# Side-chain swaps in a minibinder against a DUF2695 domain-containing protein

A binder at this site on the DUF2695 domain-containing protein from Planctomycetota must cover exposed nonpolar side chains, on both helices and loops, while accommodating the charged groups beside them. All structures and outcomes here come from a prediction model and its scoring of the interface, with nothing measured in the laboratory.

Target sequence: MSDPKADARAKLGLSADQFKSLRAFLDGSSFKIKPVCDHSHTRTEEWAGRMGLDMEALVDVLKSMGGACDCKVLAQVTPDKFGW

Starting binder: SNLSKKEIALKMRTDFMGASSAIDRNLKAGKMSPKEAKKVAVEVIDKMIKKYGLDDKMKKKYEKIRDKALKLIAEGKFSADAMFNIYMEIMAN

Modelled complex:
Amino acid sequence: MSDPKADARAKLGLSADQFKSLRAFLDGSSFKIKPVCDHSHTRTEEWAGRMGLDMEALVDVLKSMGGACDCKVLAQVTPDKFGW
Amino acid sequence: SNLSKKEIALKMRTDFMGASSAIDRNLKAGKMSPKEAKKVAVEVIDKMIKKYGLDDKMKKKYEKIRDKALKLIAEGKFSADAMFNIYMEIMAN
Repeated sequence: MSDPKADARAKLGLSADQFKSLRAFLDGSSFKIKPVCDHSHTRTEEWAGRMGLDMEALVDVLKSMGGACDCKVLAQVTPDKFGW
Repeated sequence: SNLSKKEIALKMRTDFMGASSAIDRNLKAGKMSPKEAKKVAVEVIDKMIKKYGLDDKMKKKYEKIRDKALKLIAEGKFSADAMFNIYMEIMAN
């Protein structure tokens, strides 16, 4: 019987550090810069490109986990799903 | 926990990329003036120097990045792409 969290990590294809980086990038942090959300994956794709990752593949897996847009990636694709 | 040099570098790059992306998008949306963007850019760099306790060598690199950002904002040429290239170039040395 496979471990559901291990399966989720395998599907995600990011290391724990990369995942933390994605979330921090999307969060809009303590710099008092209001995030611009256009209800797409534009910022996720920007991050993926800067990391040299396959952005189409990442967006597809994030959608499958409830991440319908950048805002939903933060709200729905949470560390607990991966045991992080 | 004990963060490695690689982990710290990723966090720093992430913070920088997040801030520069946000400034770029707000400038293009007309939600931030160039004057406001200059002020925010200075604040971001100052906060990063403090957050990561940067030594004199790294602090000078961040100040150089700040100065280039201010110049690009003044010239109307600021973009997240331009700032990423500048960051990666300066950090490589």

Each round alters the current lead, initially this 93-residue helical minibinder. Residues belong to the binder unless marked as the target's.

1. E7Q and A80S are made together. In helix 1, E7 lies near the like charge of target D17; in helix 4, A80 only grazes target E46 and R50. The pair is predicted to stabilize the complex and is carried forward. Q7 hydrogen-bonds to target D17, and S80 to target E46. Relieved repulsion and the new bonds may both contribute.

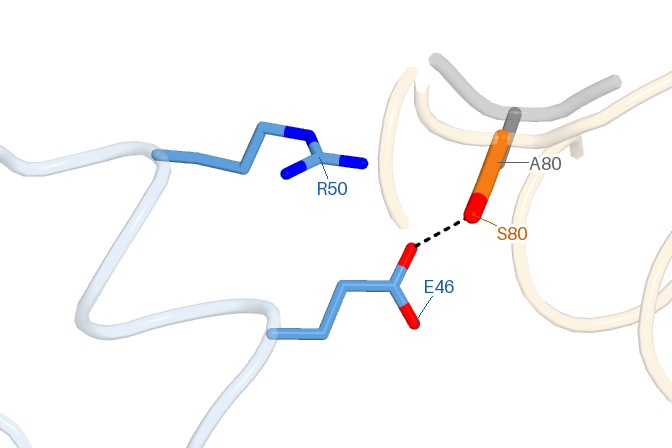
A80S beside target E46 and R50, with the old side chain gray, the new one orange and target residues blue. Each close-up shows one of several predicted models, with close polar atoms joined by dashes; the description keeps to bonds found in a majority of the models.

2. S21L replaces a helix 1 serine that touches target F25 and hydrogen-bonds to target R43 and E46, while F84M replaces a helix 4 ring resting on target R50. The variant is predicted to bind far worse and is dropped. No reliable binding arrangement emerges. Leucine may crowd a polar spot, though either swap could be responsible.

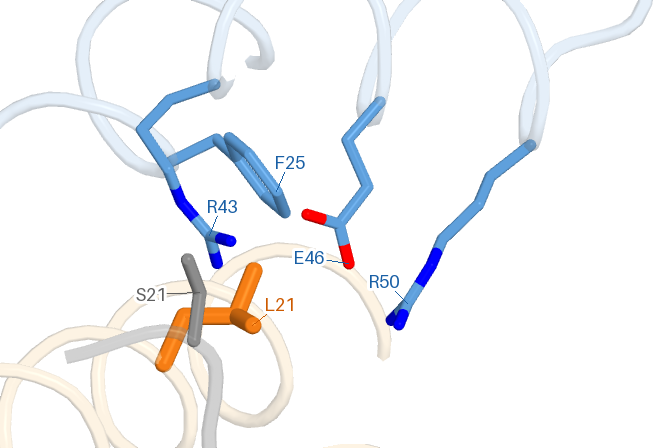
S21L with target F25, R43, E46 and R50.

3. Q7Y and L10R alter helix 1, where Q7 bonds to target D17 and L10 lies against target D17, S21 and M51. The result is inferior by the score, so the current lead stands. Neither new residue keeps a consistent contact, suggesting that this end of the helix loses its hold.

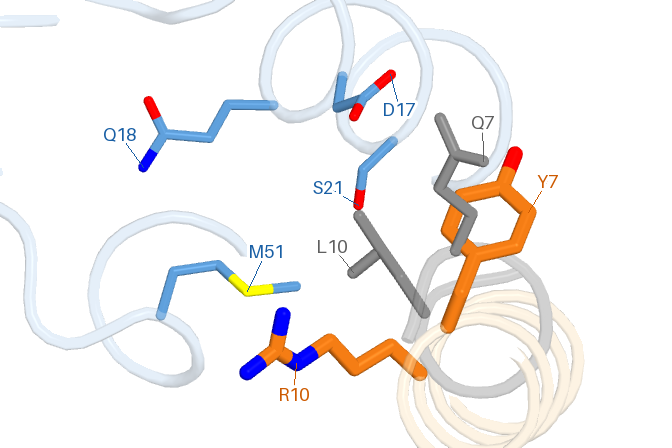
Q7Y and L10R with target D17, Q18, S21 and M51.

4. S80Q lengthens the side chain that hydrogen-bonds to target E46. This swap is predicted to destabilize the complex and is discarded. Q80 bonds to target R50 instead, while Q7 and L10 lose some packing. The shorter serine probably suits the distance to the carboxylate better.

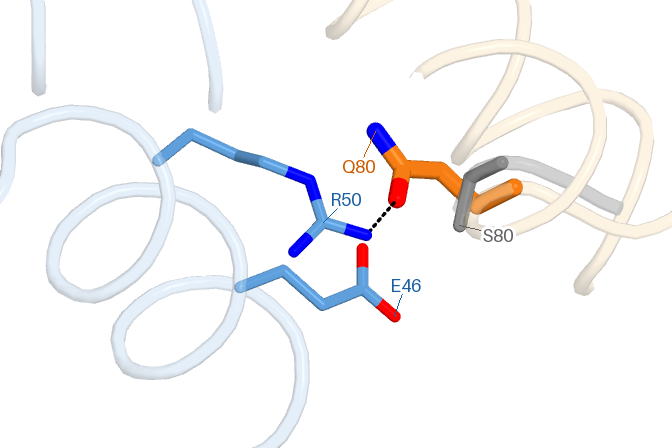
S80Q with target E46 and R50.

5. S21A removes the hydroxyl bonded to target R43 and E46, and M32V changes a loop residue that brushes target I33. Predicted binding is far worse, and neither is kept. A21 still touches target F25, but V32 has no stable contact and R25 loses its salt bridge to target E46. The hydroxyl may organize this polar cluster, although its effect is not isolated.

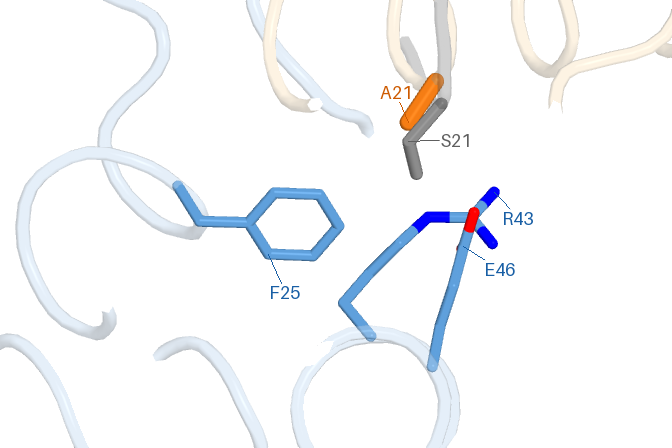
S21A with target F25, R43 and E46.

6. G18A adds a methyl group in helix 1, where glycine scarcely reaches target F25 and R43. Superior by the score, this variant becomes the current lead. A18 packs against target F25 and A19 meets target F31, though S21 loses its bond to target R43 in this model. The methyl probably fills a small gap and may also steady the helix.

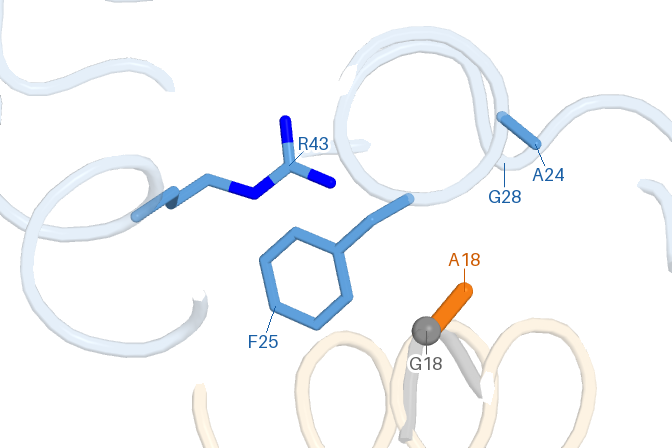
G18A with target A24, F25, G28 and R43.

7. Y52H in helix 2 and K68L in helix 3 change residues with no lasting target contact. The score is essentially unchanged, and the current lead stays. The replacements also make no regular contact, which likely explains the result.

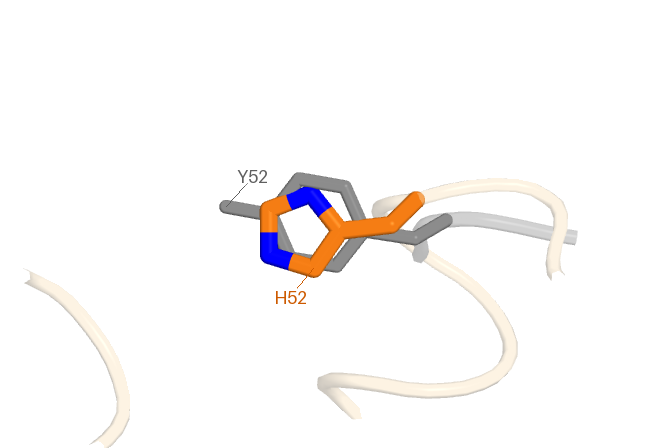
Y52H, with no target residue near enough to draw.

8. A22L enlarges a helix 1 residue touching target I33, and D81Y replaces the helix 4 partner in a salt bridge with target R50. The design is predicted to bind better, and both swaps are retained. L22 reaches target G28, I33 and R43, Y81 lies against target R50, and R25 gains a hydrogen bond to target T42. Broader packing plausibly outweighs the lost charge pair, but neither swap can be credited alone.

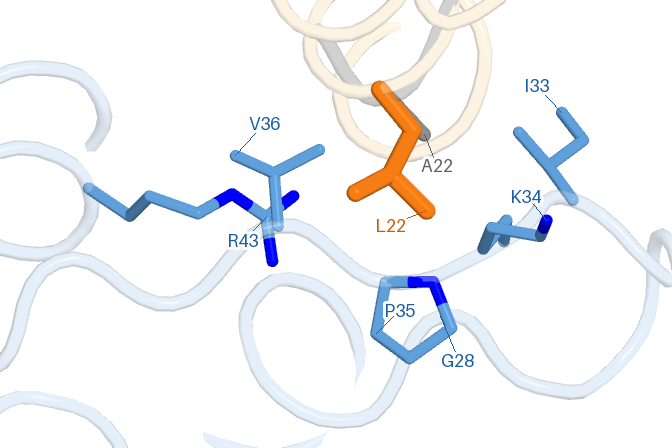
A22L with target G28, I33, K34, P35, V36 and R43.

9. R13K changes a helix 1 residue lying on target M51, while F84Y adds a hydroxyl to the ring against target R50. Predicted binding is about the same, and neither is adopted. Both contacts persist, and Y84 adds a hydrogen bond to the backbone of target R50, perhaps only repaying the cost of displacing water.

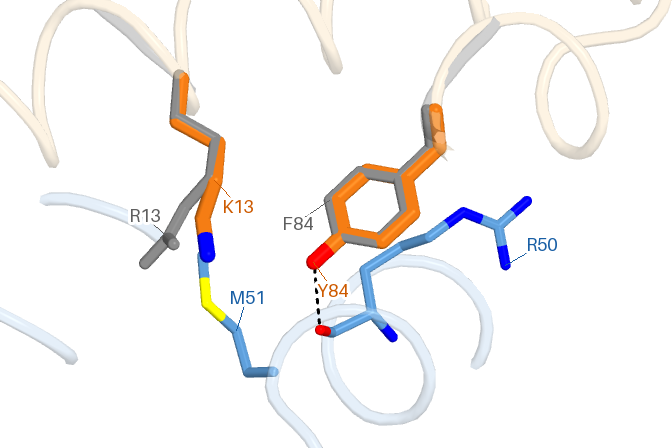
R13K and F84Y with target R50 and M51.

10. V40K puts lysine in helix 2, where valine packs against target I33. It is predicted to destabilize the complex severely, so valine stays. The model cannot place the binder with confidence. A long, charged side chain probably cannot be accommodated in this nonpolar contact.

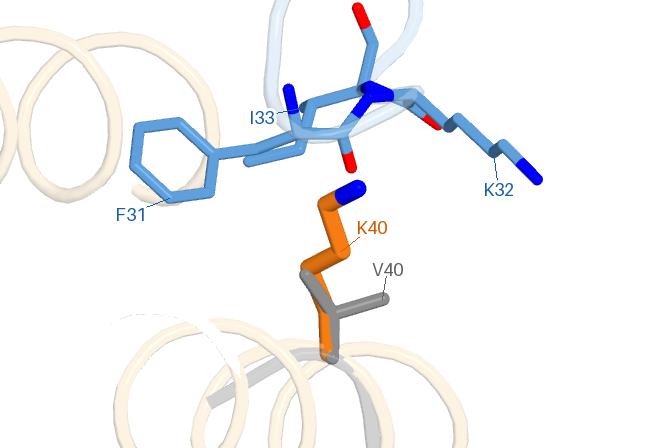
V40K, overlaid on the earlier design's pose, with target F31, K32 and I33.

11. K47I replaces a helix 2 lysine that touches target F31 and hydrogen-bonds to the backbone of target S30. The variant scores about level with the current lead and is set aside. I47 keeps the ring contact without the bond, suggesting that packing matters more here.

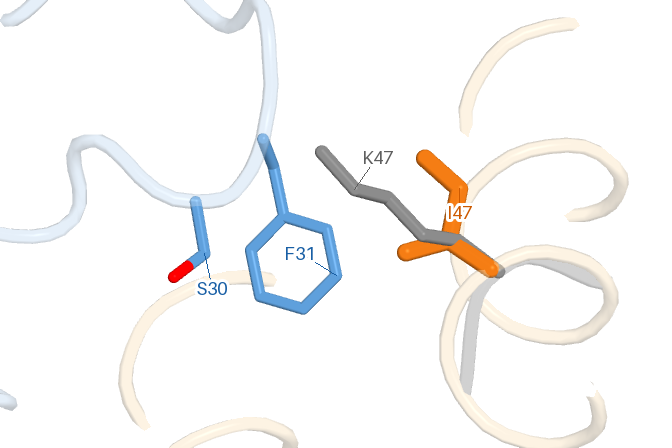
K47I with target S30 and F31.

12. T14D alters a helix 1 threonine that hydrogen-bonds to target S21 and nestles against target S21, A24 and F25. The swap is far inferior by the score and is rejected. D14 keeps the bond but loses the packing, and Q7 and L10 part from target D17. Threonine's methyl likely suits this largely nonpolar patch, where a carboxylate is costly to bury.

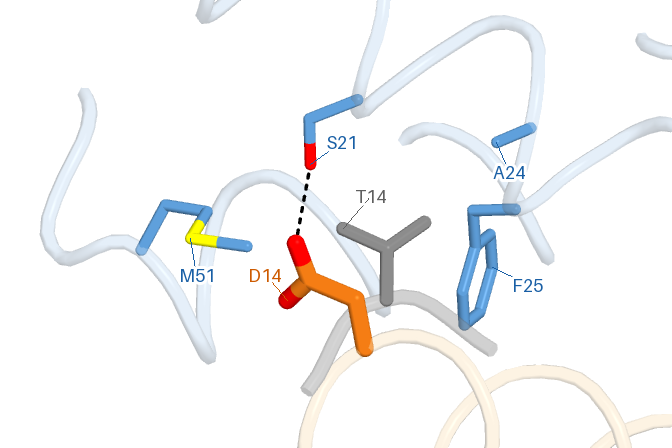
T14D with target S21, A24, F25 and M51.

13. R13Q shortens and neutralizes the side chain resting on target M51. Predicted stability hardly changes, and arginine remains. Q13 only skims target M51, and M17 loses contact with that residue, so these interactions appear to contribute little.

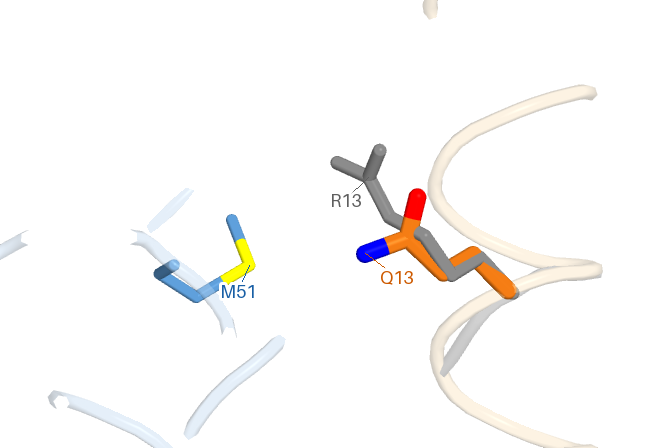
R13Q with target M51.

14. L22P and R25A both fall in helix 1. L22 contacts target G28, I33 and R43; R25 touches target V36 and R43, bonds to target T42 and pairs with target E46. The variant is predicted to bind worse and is not kept. P22 retains only target I33, and A25 has no persistent partner. Lost contacts and proline's strain on the helix are both plausible causes.

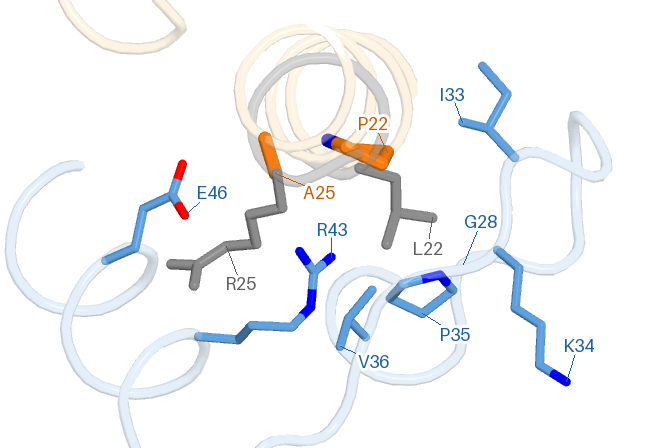
L22P and R25A with target residues including G28, I33, V36, R43 and E46.

15. S21N and F84Q introduce two amides. In the current lead, S21 touches target F25 and bonds to both target R43 and E46, while F84 covers target R50. A large destabilization is predicted, and both are discarded. The modelled placement is too uncertain to assign contacts. Asparagine may fit poorly in serine's space, or losing the ring may matter.

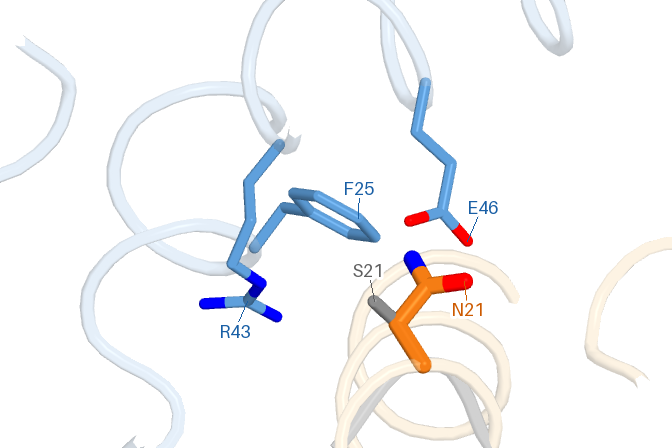
S21N with target F25, R43 and E46.

16. V40K is combined with Y81D, replacing the valine against target I33 and the tyrosine against target R50. By the score the pair is far inferior, leaving the current lead in place. No dependable pose is found. Lysine probably suffices to explain this, since it has a similar effect alone and earlier leads tolerate D81.

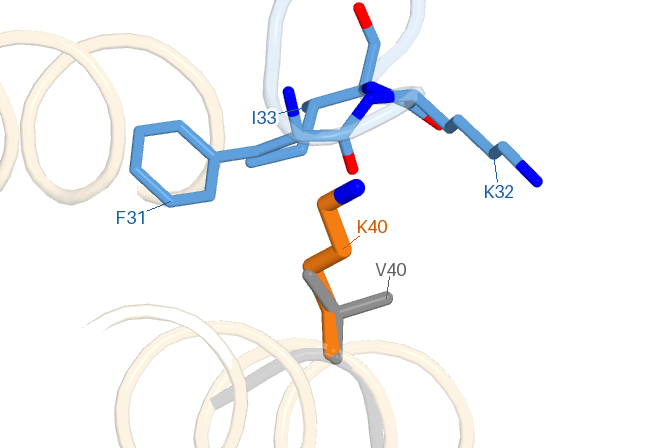
V40K, superimposed on the earlier design's pose, with target F31, K32 and I33.

The best design overall comes from round 8. It carries E7Q, G18A, A22L, A80S and D81Y, has a confidently modelled interface, and is predicted to bind far better than the start.

Final binder: SNLSKKQIALKMRTDFMAASSLIDRNLKAGKMSPKEAKKVAVEVIDKMIKKYGLDDKMKKKYEKIRDKALKLIAEGKFSSYAMFNIYMEIMAN

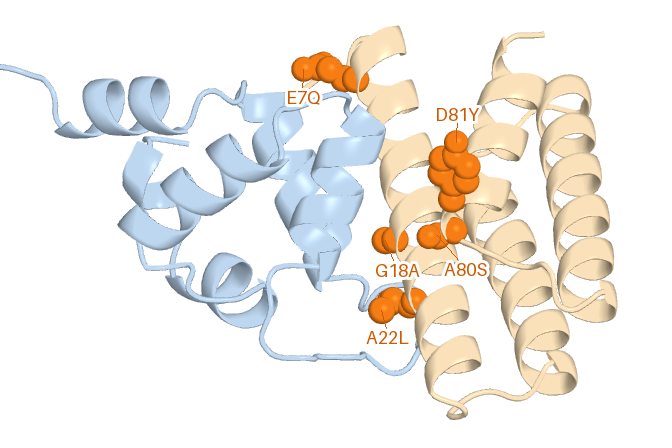
The whole final complex, with the target pale blue, the binder pale orange and side chains that differ from the start as orange spheres.

The predictions favor an interface carried by helix 1, with compact T14 and A18 against target F25 and a larger nonpolar L22 against target I33. Helix 2 supports it with nonpolar V40 on target I33, and with V44, K47 and M48 around target F31.

At the charged groups, the favored designs place neutral Q7 and nonpolar L10 by target D17, the short hydroxyl side chains of S21 and S80 plus positive R25 around target E46, and aromatic rings at 81 and 84 against target R50. Several of these preferences rest on paired swaps.

The predictions argue against aspartate at 14, lysine at 40 and glutamine at 80 and, less separably, against replacing S21, enlarging positions 7 and 10, or combining proline at 22 with loss of R25. Positions 13, 47, 52 and 68 tolerate the swaps tried.